Engineer: The surface our minibinder covers is a sheet face of a C1q domain-containing protein from Amniota, where aromatic and aliphatic side chains lie beside polar ones.
The target sequence is: VAFYAGLKNPHEGYEVLKFDDVVPNLGNNYDATSKFTCNIPGTYFFTYHVLMRGGDGTSMWADLCKNGQVRASAIAQDADQNYDYASNSVILHLDAGDEVFIKLDGGKAHGGNSNKYSTFSGFIIYSD
The starting binder is: DLEEILQEVIDQYQKNGFKLLKTESLEDRYFAVFEYEDYLLVIELYQKGKSPEDFSVTVAPRQ

Backbone model:
Amino acid sequence: VAFYAGLKNPHEGYEVLKFDDVVPNLGNNYDATSKFTCNIPGTYFFTYHVLMRGGDGTSMWADLCKNGQVRASAIAQDADQNYDYASNSVILHLDAGDEVFIKLDGGKAHGGNSNKYSTFSGFIIYSD
Amino acid sequence: DLEEILQEVIDQYQKNGFKLLKTESLEDRYFAVFEYEDYLLVIELYQKGKSPEDFSVTVAPRQ
């Protein structure tokens, strides 16, 4: 079980980030609507890197959520039009049916078409 | 070459007593998972912009 997806289109505000540039999706647990749905209970690793769309002096917040609850957070700040990443990683235990996704919690995320500037990845470490 | 760098990292960690549990390669993202005492350690290696040696380390108690 493993997946790796990029963010094609820009996002802003408060919404689930739609990483729909799917590369590998081993086990078919990640769908193009941007959620990983656990099938095999186990211990999982997730990581995300979200490039801020800079140029306006604002900040961007990106959260990793398990079943809608924040389990990891990241912040990027645009000082003087320097693009920066909001990135974090987490090891989570998941039961079957648990959903993991990245949610923008304010600010502007850069789209990159197929360039993989912003990414969401995960894999199983071991099953229960 | 990120794959060569990852192998050097794996060799270094194993030399220091870390047990390699698995590796994952997801196009341009490379991962090594280690066990050390009662902890899991995940190393992510990737190239961001022009830096050839960007990486991160995540640690959690073994479950």

Analyst: The binder lays its own four-stranded sheet across that face. All structures and binding changes here are computed from predicted interfaces, not measured.

Engineer: Does Leu26Val, in the binder's first strand, make it less effective at binding?

Analyst: Yes, it is predicted to be less effective. Leu26 touches target Tyr4 and Pro24, while valine keeps only Tyr4, probably for lack of reach.

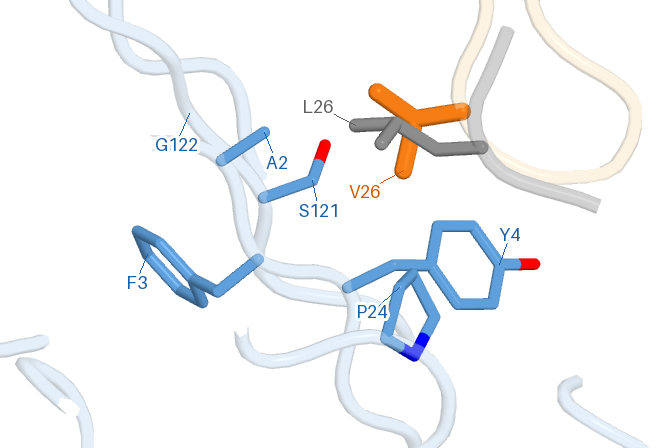
Leu26Val near target Tyr4 and Pro24, with the old side chain gray, the new one orange and target residues blue. Each close-up shows one of several predicted models, with close polar atoms joined by dashes; the text follows the consensus of the predictions, so the two can differ.

Engineer: True or false: with Arg29Met + Ala60Lys, the binder no longer binds as well as the current lead.

Analyst: True, predicted binding is far weaker. Arg29 rests against target Tyr4 and Ala60 against target Ile91, but the variant has no reliable placement, so neither replacement can be singled out.

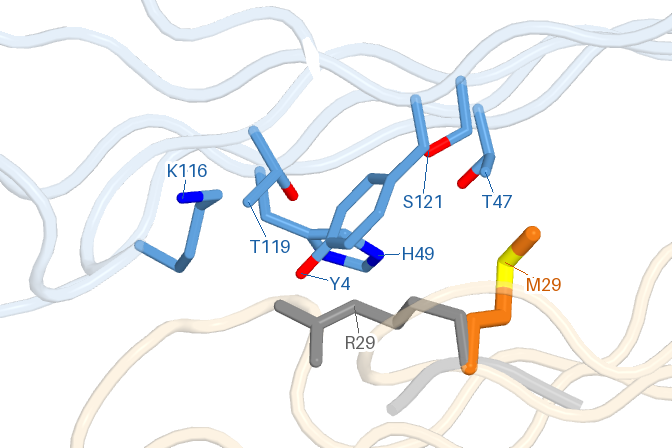
Arg29Met, overlaid on the lead's pose, near target Tyr4, Thr119 and Ser121.

Engineer: Give me a call on Lys22Arg + Ala60Gly: keep, cut or indifferent?

Analyst: Cut; modelled binding worsens. Arginine retains Lys22's hydrogen bond to the target's Ile124 backbone but loses its contact with Phe123. Glycine, lacking alanine's methyl, only grazes target Ile91. Either loss of nonpolar contact could matter.

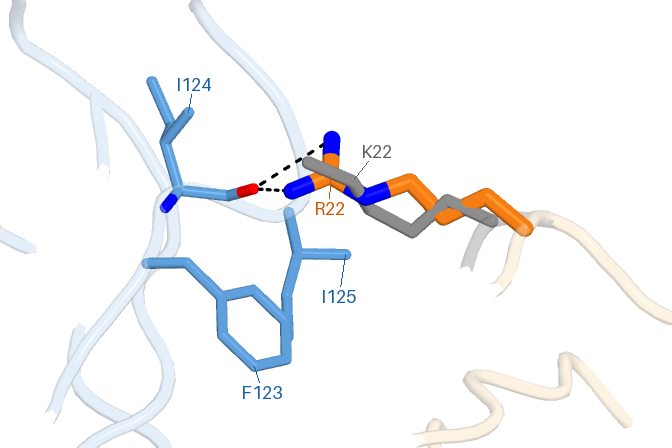
Lys22Arg beside target Phe123, Ile124 and Ile125.

Engineer: Verdict on Leu26Ile + Glu44Thr?

Analyst: Neutral, by prediction. Ile26 keeps target Tyr4 and trades Pro24 for Phe123. Thr44, in the third strand, loses glutamate's hydrogen bonds to target Thr47 and His49. New contacts elsewhere may compensate, and the lead stays unchanged.

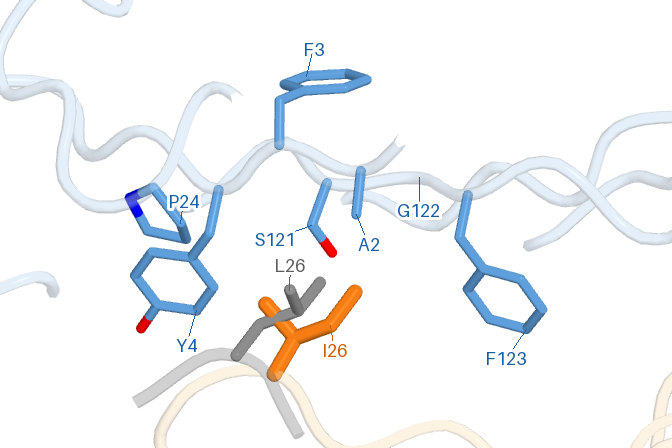
Leu26Ile among target Tyr4, Pro24 and Phe123.

Engineer: Is Leu40Asn + Tyr46Asp likely to harm binding?

Analyst: Yes, it is predicted to be very harmful, with no dependable pose. Leu40 covers target Ile91 and Tyr126, and Tyr46 leans on target His49. Smaller polar side chains probably cannot replace that packing.

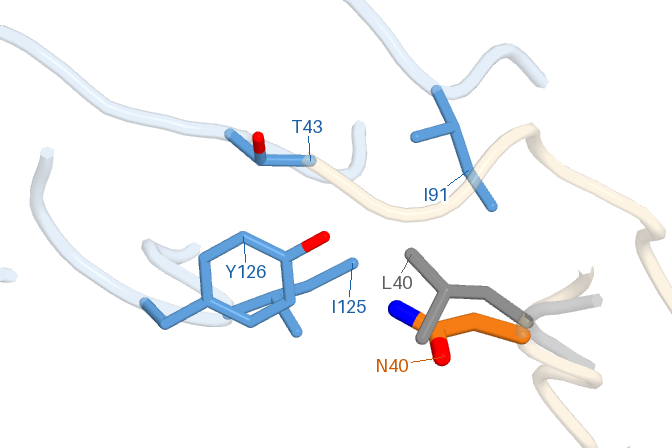
Leu40Asn, overlaid on the lead's pose, near target Ile91 and Tyr126.

Engineer: Describe how Leu26Tyr + Val42Ile binds compared with the current lead.

Analyst: More weakly, in the prediction. Leu26 meets target Tyr4 and Pro24, and Val42 meets target Phe45 and Ile91. Both replacements add bulk, but the variant's position is too uncertain to show whether either crowds the interface.

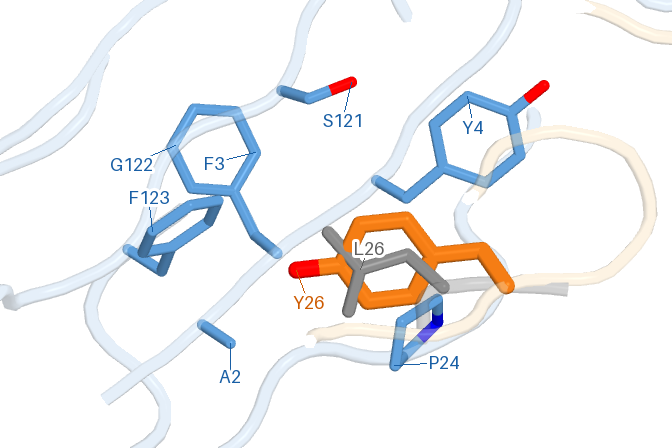
Leu26Tyr near target Tyr4, Pro24 and Phe123.

Engineer: Does Glu27Leu + Val42Tyr make the binder less effective?

Analyst: Yes, far less effective by computation, and no trustworthy pose emerges. Glu27, in a loop, lies against target Tyr4 and Val23. I suspect Tyr42 is too large for valine's place against target Phe45 and Ile91, though the pair leaves that unproven.

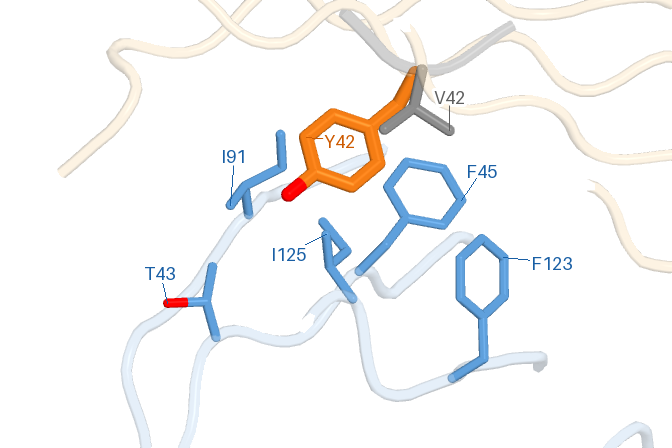
Val42Tyr, overlaid on the lead's pose, near target Phe45 and Ile91.

Engineer: True or false: with Ser56Lys, the binder no longer binds as well as the current lead.

Analyst: False; it is predicted to bind better and becomes the lead. Ser56, in the fourth strand, has no steady contact, whereas the longer lysine hydrogen-bonds to target His49 in place of binder Glu44. Binder Arg29 also gains hydrogen bonds to target Tyr4 and Ser121, so the benefit may be partly indirect.

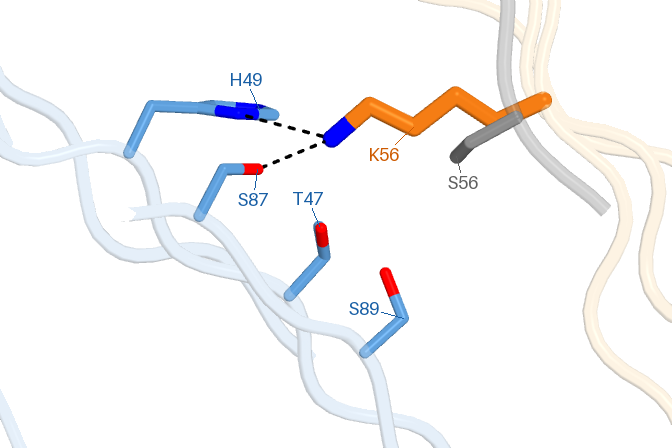
Ser56Lys near target Thr47, His49 and Ser89.

Engineer: Keep, cut or indifferent on Glu24Arg?

Analyst: Cut; predicted binding worsens sharply. Arginine keeps Glu24's contact with target Phe123 and adds Ala2, while binder Arg29 loses its hydrogen bond to target Ser121. The contacts hardly explain so large a drop, though positive charge may suit this spot poorly.

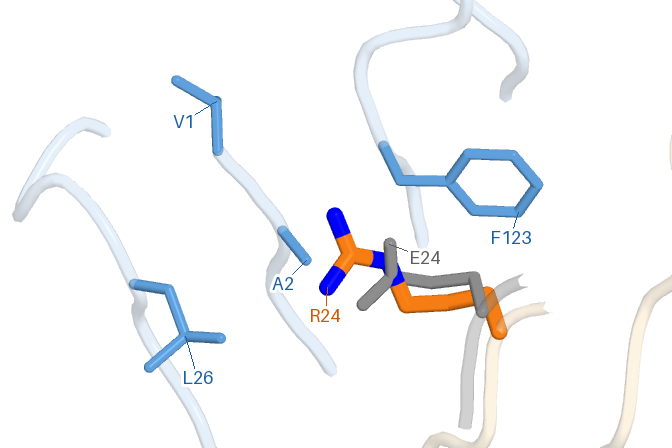
Glu24Arg beside target Ala2 and Phe123.

Engineer: Verdict on Leu26Phe + Glu27Ala?

Analyst: Computed to be neutral, so the lead stands. Phe26 extends leucine's contact with target Tyr4 to Ala2, Phe3 and Pro24, while Ala27 lets go of target Val23. Gain and loss may cancel.

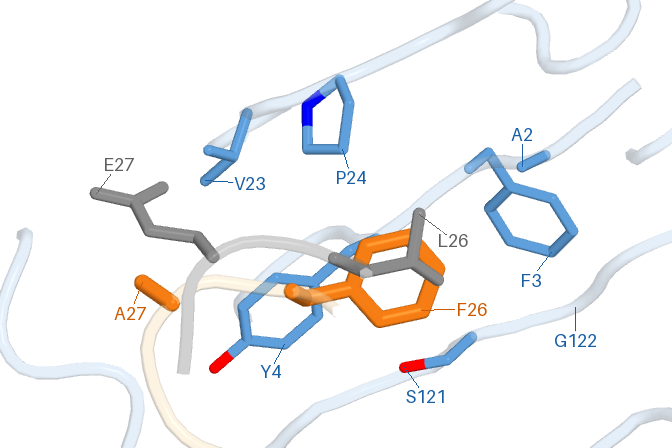
Leu26Phe + Glu27Ala near target Ala2, Phe3, Tyr4, Val23 and Pro24.

Engineer: Is Glu24Met + Arg29Glu likely to be harmful?

Analyst: No, it is predicted to help, and both replacements join Lys56 in the lead. Met24 still meets target Phe123, plausibly suiting the ring better than a charged side chain. Glu29, in the second strand, keeps arginine's hydrogen bonds to target Thr119 and Ser121 and touches Tyr4 without bonding to it. The credit cannot be divided.

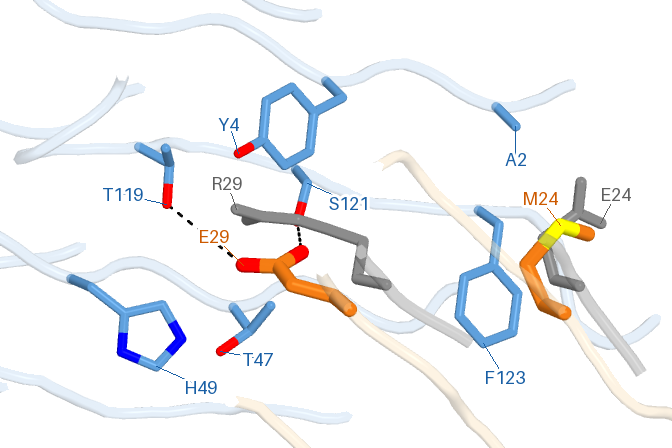
Glu24Met + Arg29Glu near target Tyr4, Thr119, Ser121 and Phe123.

Engineer: How does Glu29Asp + Lys48Ile bind compared with the current lead?

Analyst: It is modelled to bind more weakly. The shorter Asp29 no longer bonds to target Thr119 and Ser121. At loop position 48, isoleucine keeps target His49 and Tyr85 and adds Tyr117, but cannot make lysine's hydrogen bonds to Tyr4 and Thr119. This patch seems to favor long polar side chains.

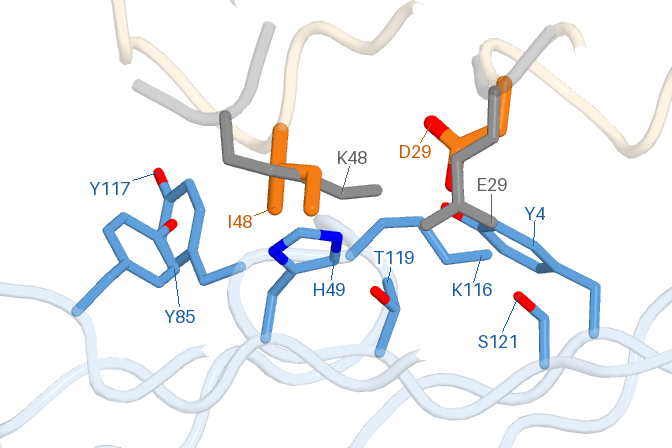
Glu29Asp + Lys48Ile near target Tyr4, His49, Tyr85, Thr119 and Ser121.

Engineer: Does Met24Glu + Thr58Asp make the binder less effective?

Analyst: Yes, much less in the prediction, which finds no settled pose. Earlier leads accommodate Glu24 against target Phe123, so suspicion falls on Asp58. It would put a charge where threonine nestles among target Phe45, Ser89, Val90 and Ile91.

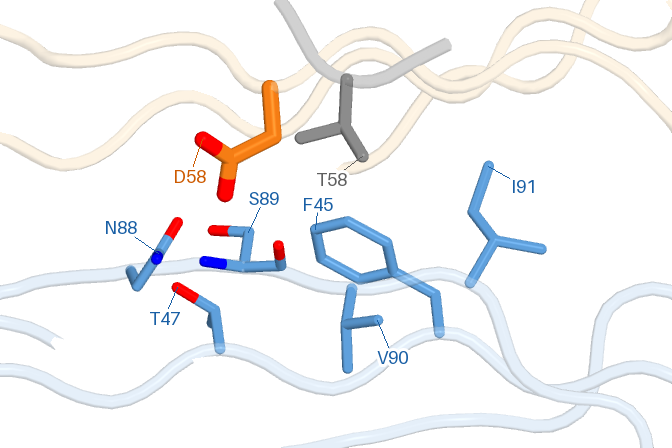
Thr58Asp, overlaid on the lead's pose, near target Phe45, Ser89, Val90 and Ile91.

Engineer: True or false: with Glu29Leu + Val33Glu, the binder no longer binds as well as the current lead.

Analyst: True; expected binding is far poorer, and the placement is unreliable. Leucine cannot supply Glu29's hydrogen bonds to target Thr119 and Ser121, and glutamate brings charge to Val33's nonpolar site on target Phe123 and Ile125. Either mismatch could be responsible.

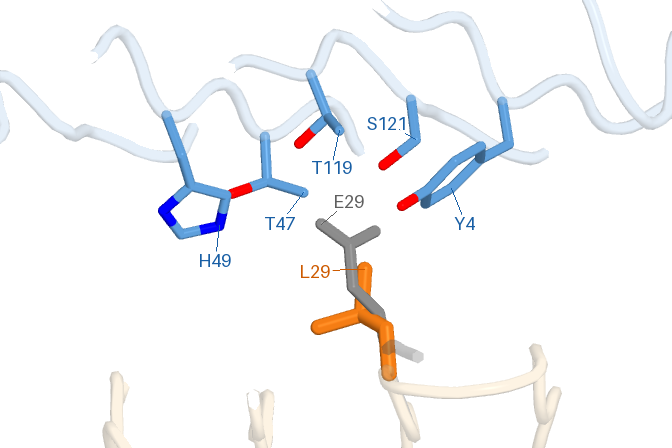
Glu29Leu, overlaid on the lead's pose, near target Tyr4, Thr119 and Ser121.

Engineer: Your call on Val59Ala + Ala60Asn?

Analyst: Cut; computed binding worsens. Position 59 loses its faint touch on target Ile91, while Asn60 keeps alanine's contact with that residue and adds a hydrogen bond to its backbone. Binder Glu44 loses a bond to target Ser89, but others form, so the contacts give no clear explanation.

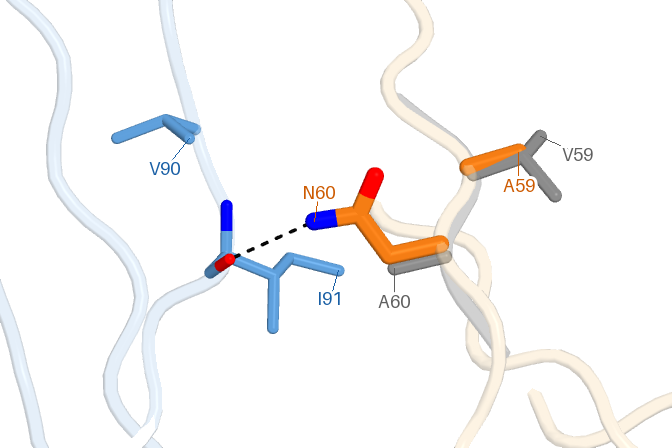
Val59Ala + Ala60Asn beside target Val90 and Ile91.

Engineer: Verdict on Gln7Arg + Glu27Met?

Analyst: Predicted to be beneficial, and both carry forward. Position 7, in the helix, has no steady target contact before or after. Met27 meets target Tyr4, Val23 and Pro24, just as glutamate does. An uncharged chain plausibly suits that nonpolar patch better, although Arg7 could contribute indirectly.

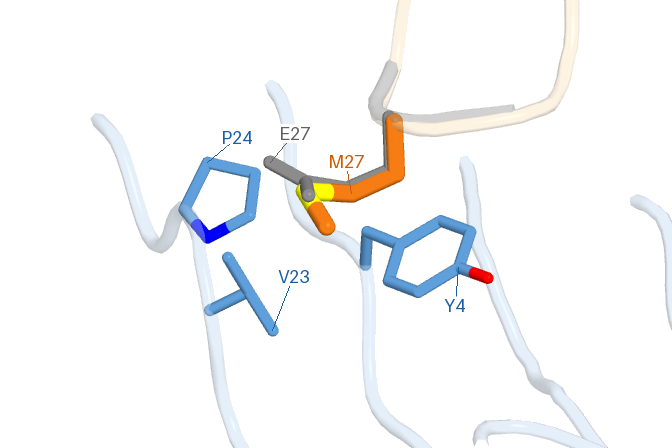
Glu27Met against target Tyr4, Val23 and Pro24.

Engineer: Is Lys22Arg + Val42Phe likely to be harmful?

Analyst: Yes, severely so by prediction. Arg22 keeps the bond to the target's Ile124 backbone but loses Lys22's contacts with Phe123 and Ile125. Phe42 adds target Ile125 to valine's Phe45 and Ile91, yet binder Val33 loses Ile125 and binder Thr58 loses Phe45. The ring may be displacing its neighbors.

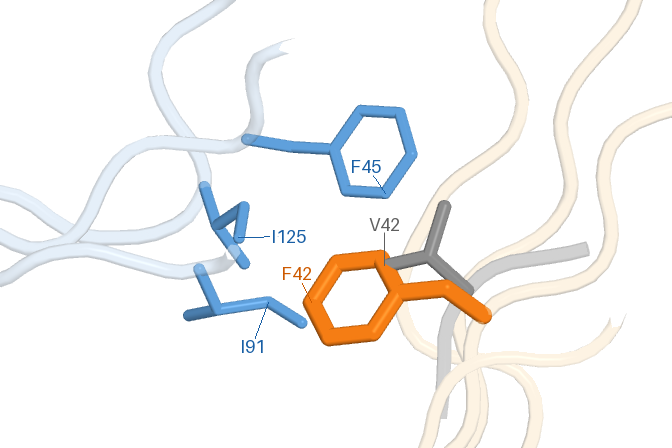
Val42Phe among target Phe45, Ile91 and Ile125.

Engineer: Which design comes out best overall?

Analyst: The one carrying Gln7Arg + Glu24Met + Glu27Met + Arg29Glu + Ser56Lys. It is predicted to bind far better than the start, with a confidently modelled interface.
Its sequence is: DLEEILREVIDQYQKNGFKLLKTMSLMDEYFAVFEYEDYLLVIELYQKGKSPEDFKVTVAPRQ

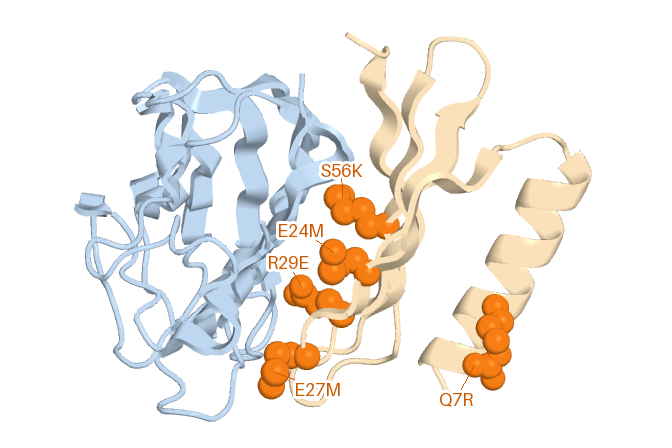
The final complex, with the target pale blue, the binder pale orange and side chains that differ from the start as orange spheres.

Engineer: What does this target want from a binder?

Analyst: The predictions favor uncharged side chains over target Phe45, Ile91, Phe123 and Ile125, supplied by binder Phe31, Val33, Leu40, Val42, Thr58 and Ala60. Binder Lys22 borders that patch and bonds to the target backbone. Methionines at binder positions 24 and 27 suit target Phe123 and the Tyr4, Val23 and Pro24 patch, while position 26 seems to accept leucine, isoleucine or phenylalanine.

On the polar side, they favor long binder side chains: Glu29 bonding to target Thr119 and Ser121, Lys48 to Tyr4 and Thr119, and Lys56, which finally lies against target Asn88 and Ser89.

They disfavor valine at binder position 26 and arginine at 24. With less certainty, since these replacements come in pairs, they also argue against arginine at 22, extra bulk at 42, acids at 33 or 58, small polar residues at 40 or 46, and short or nonpolar side chains at 29.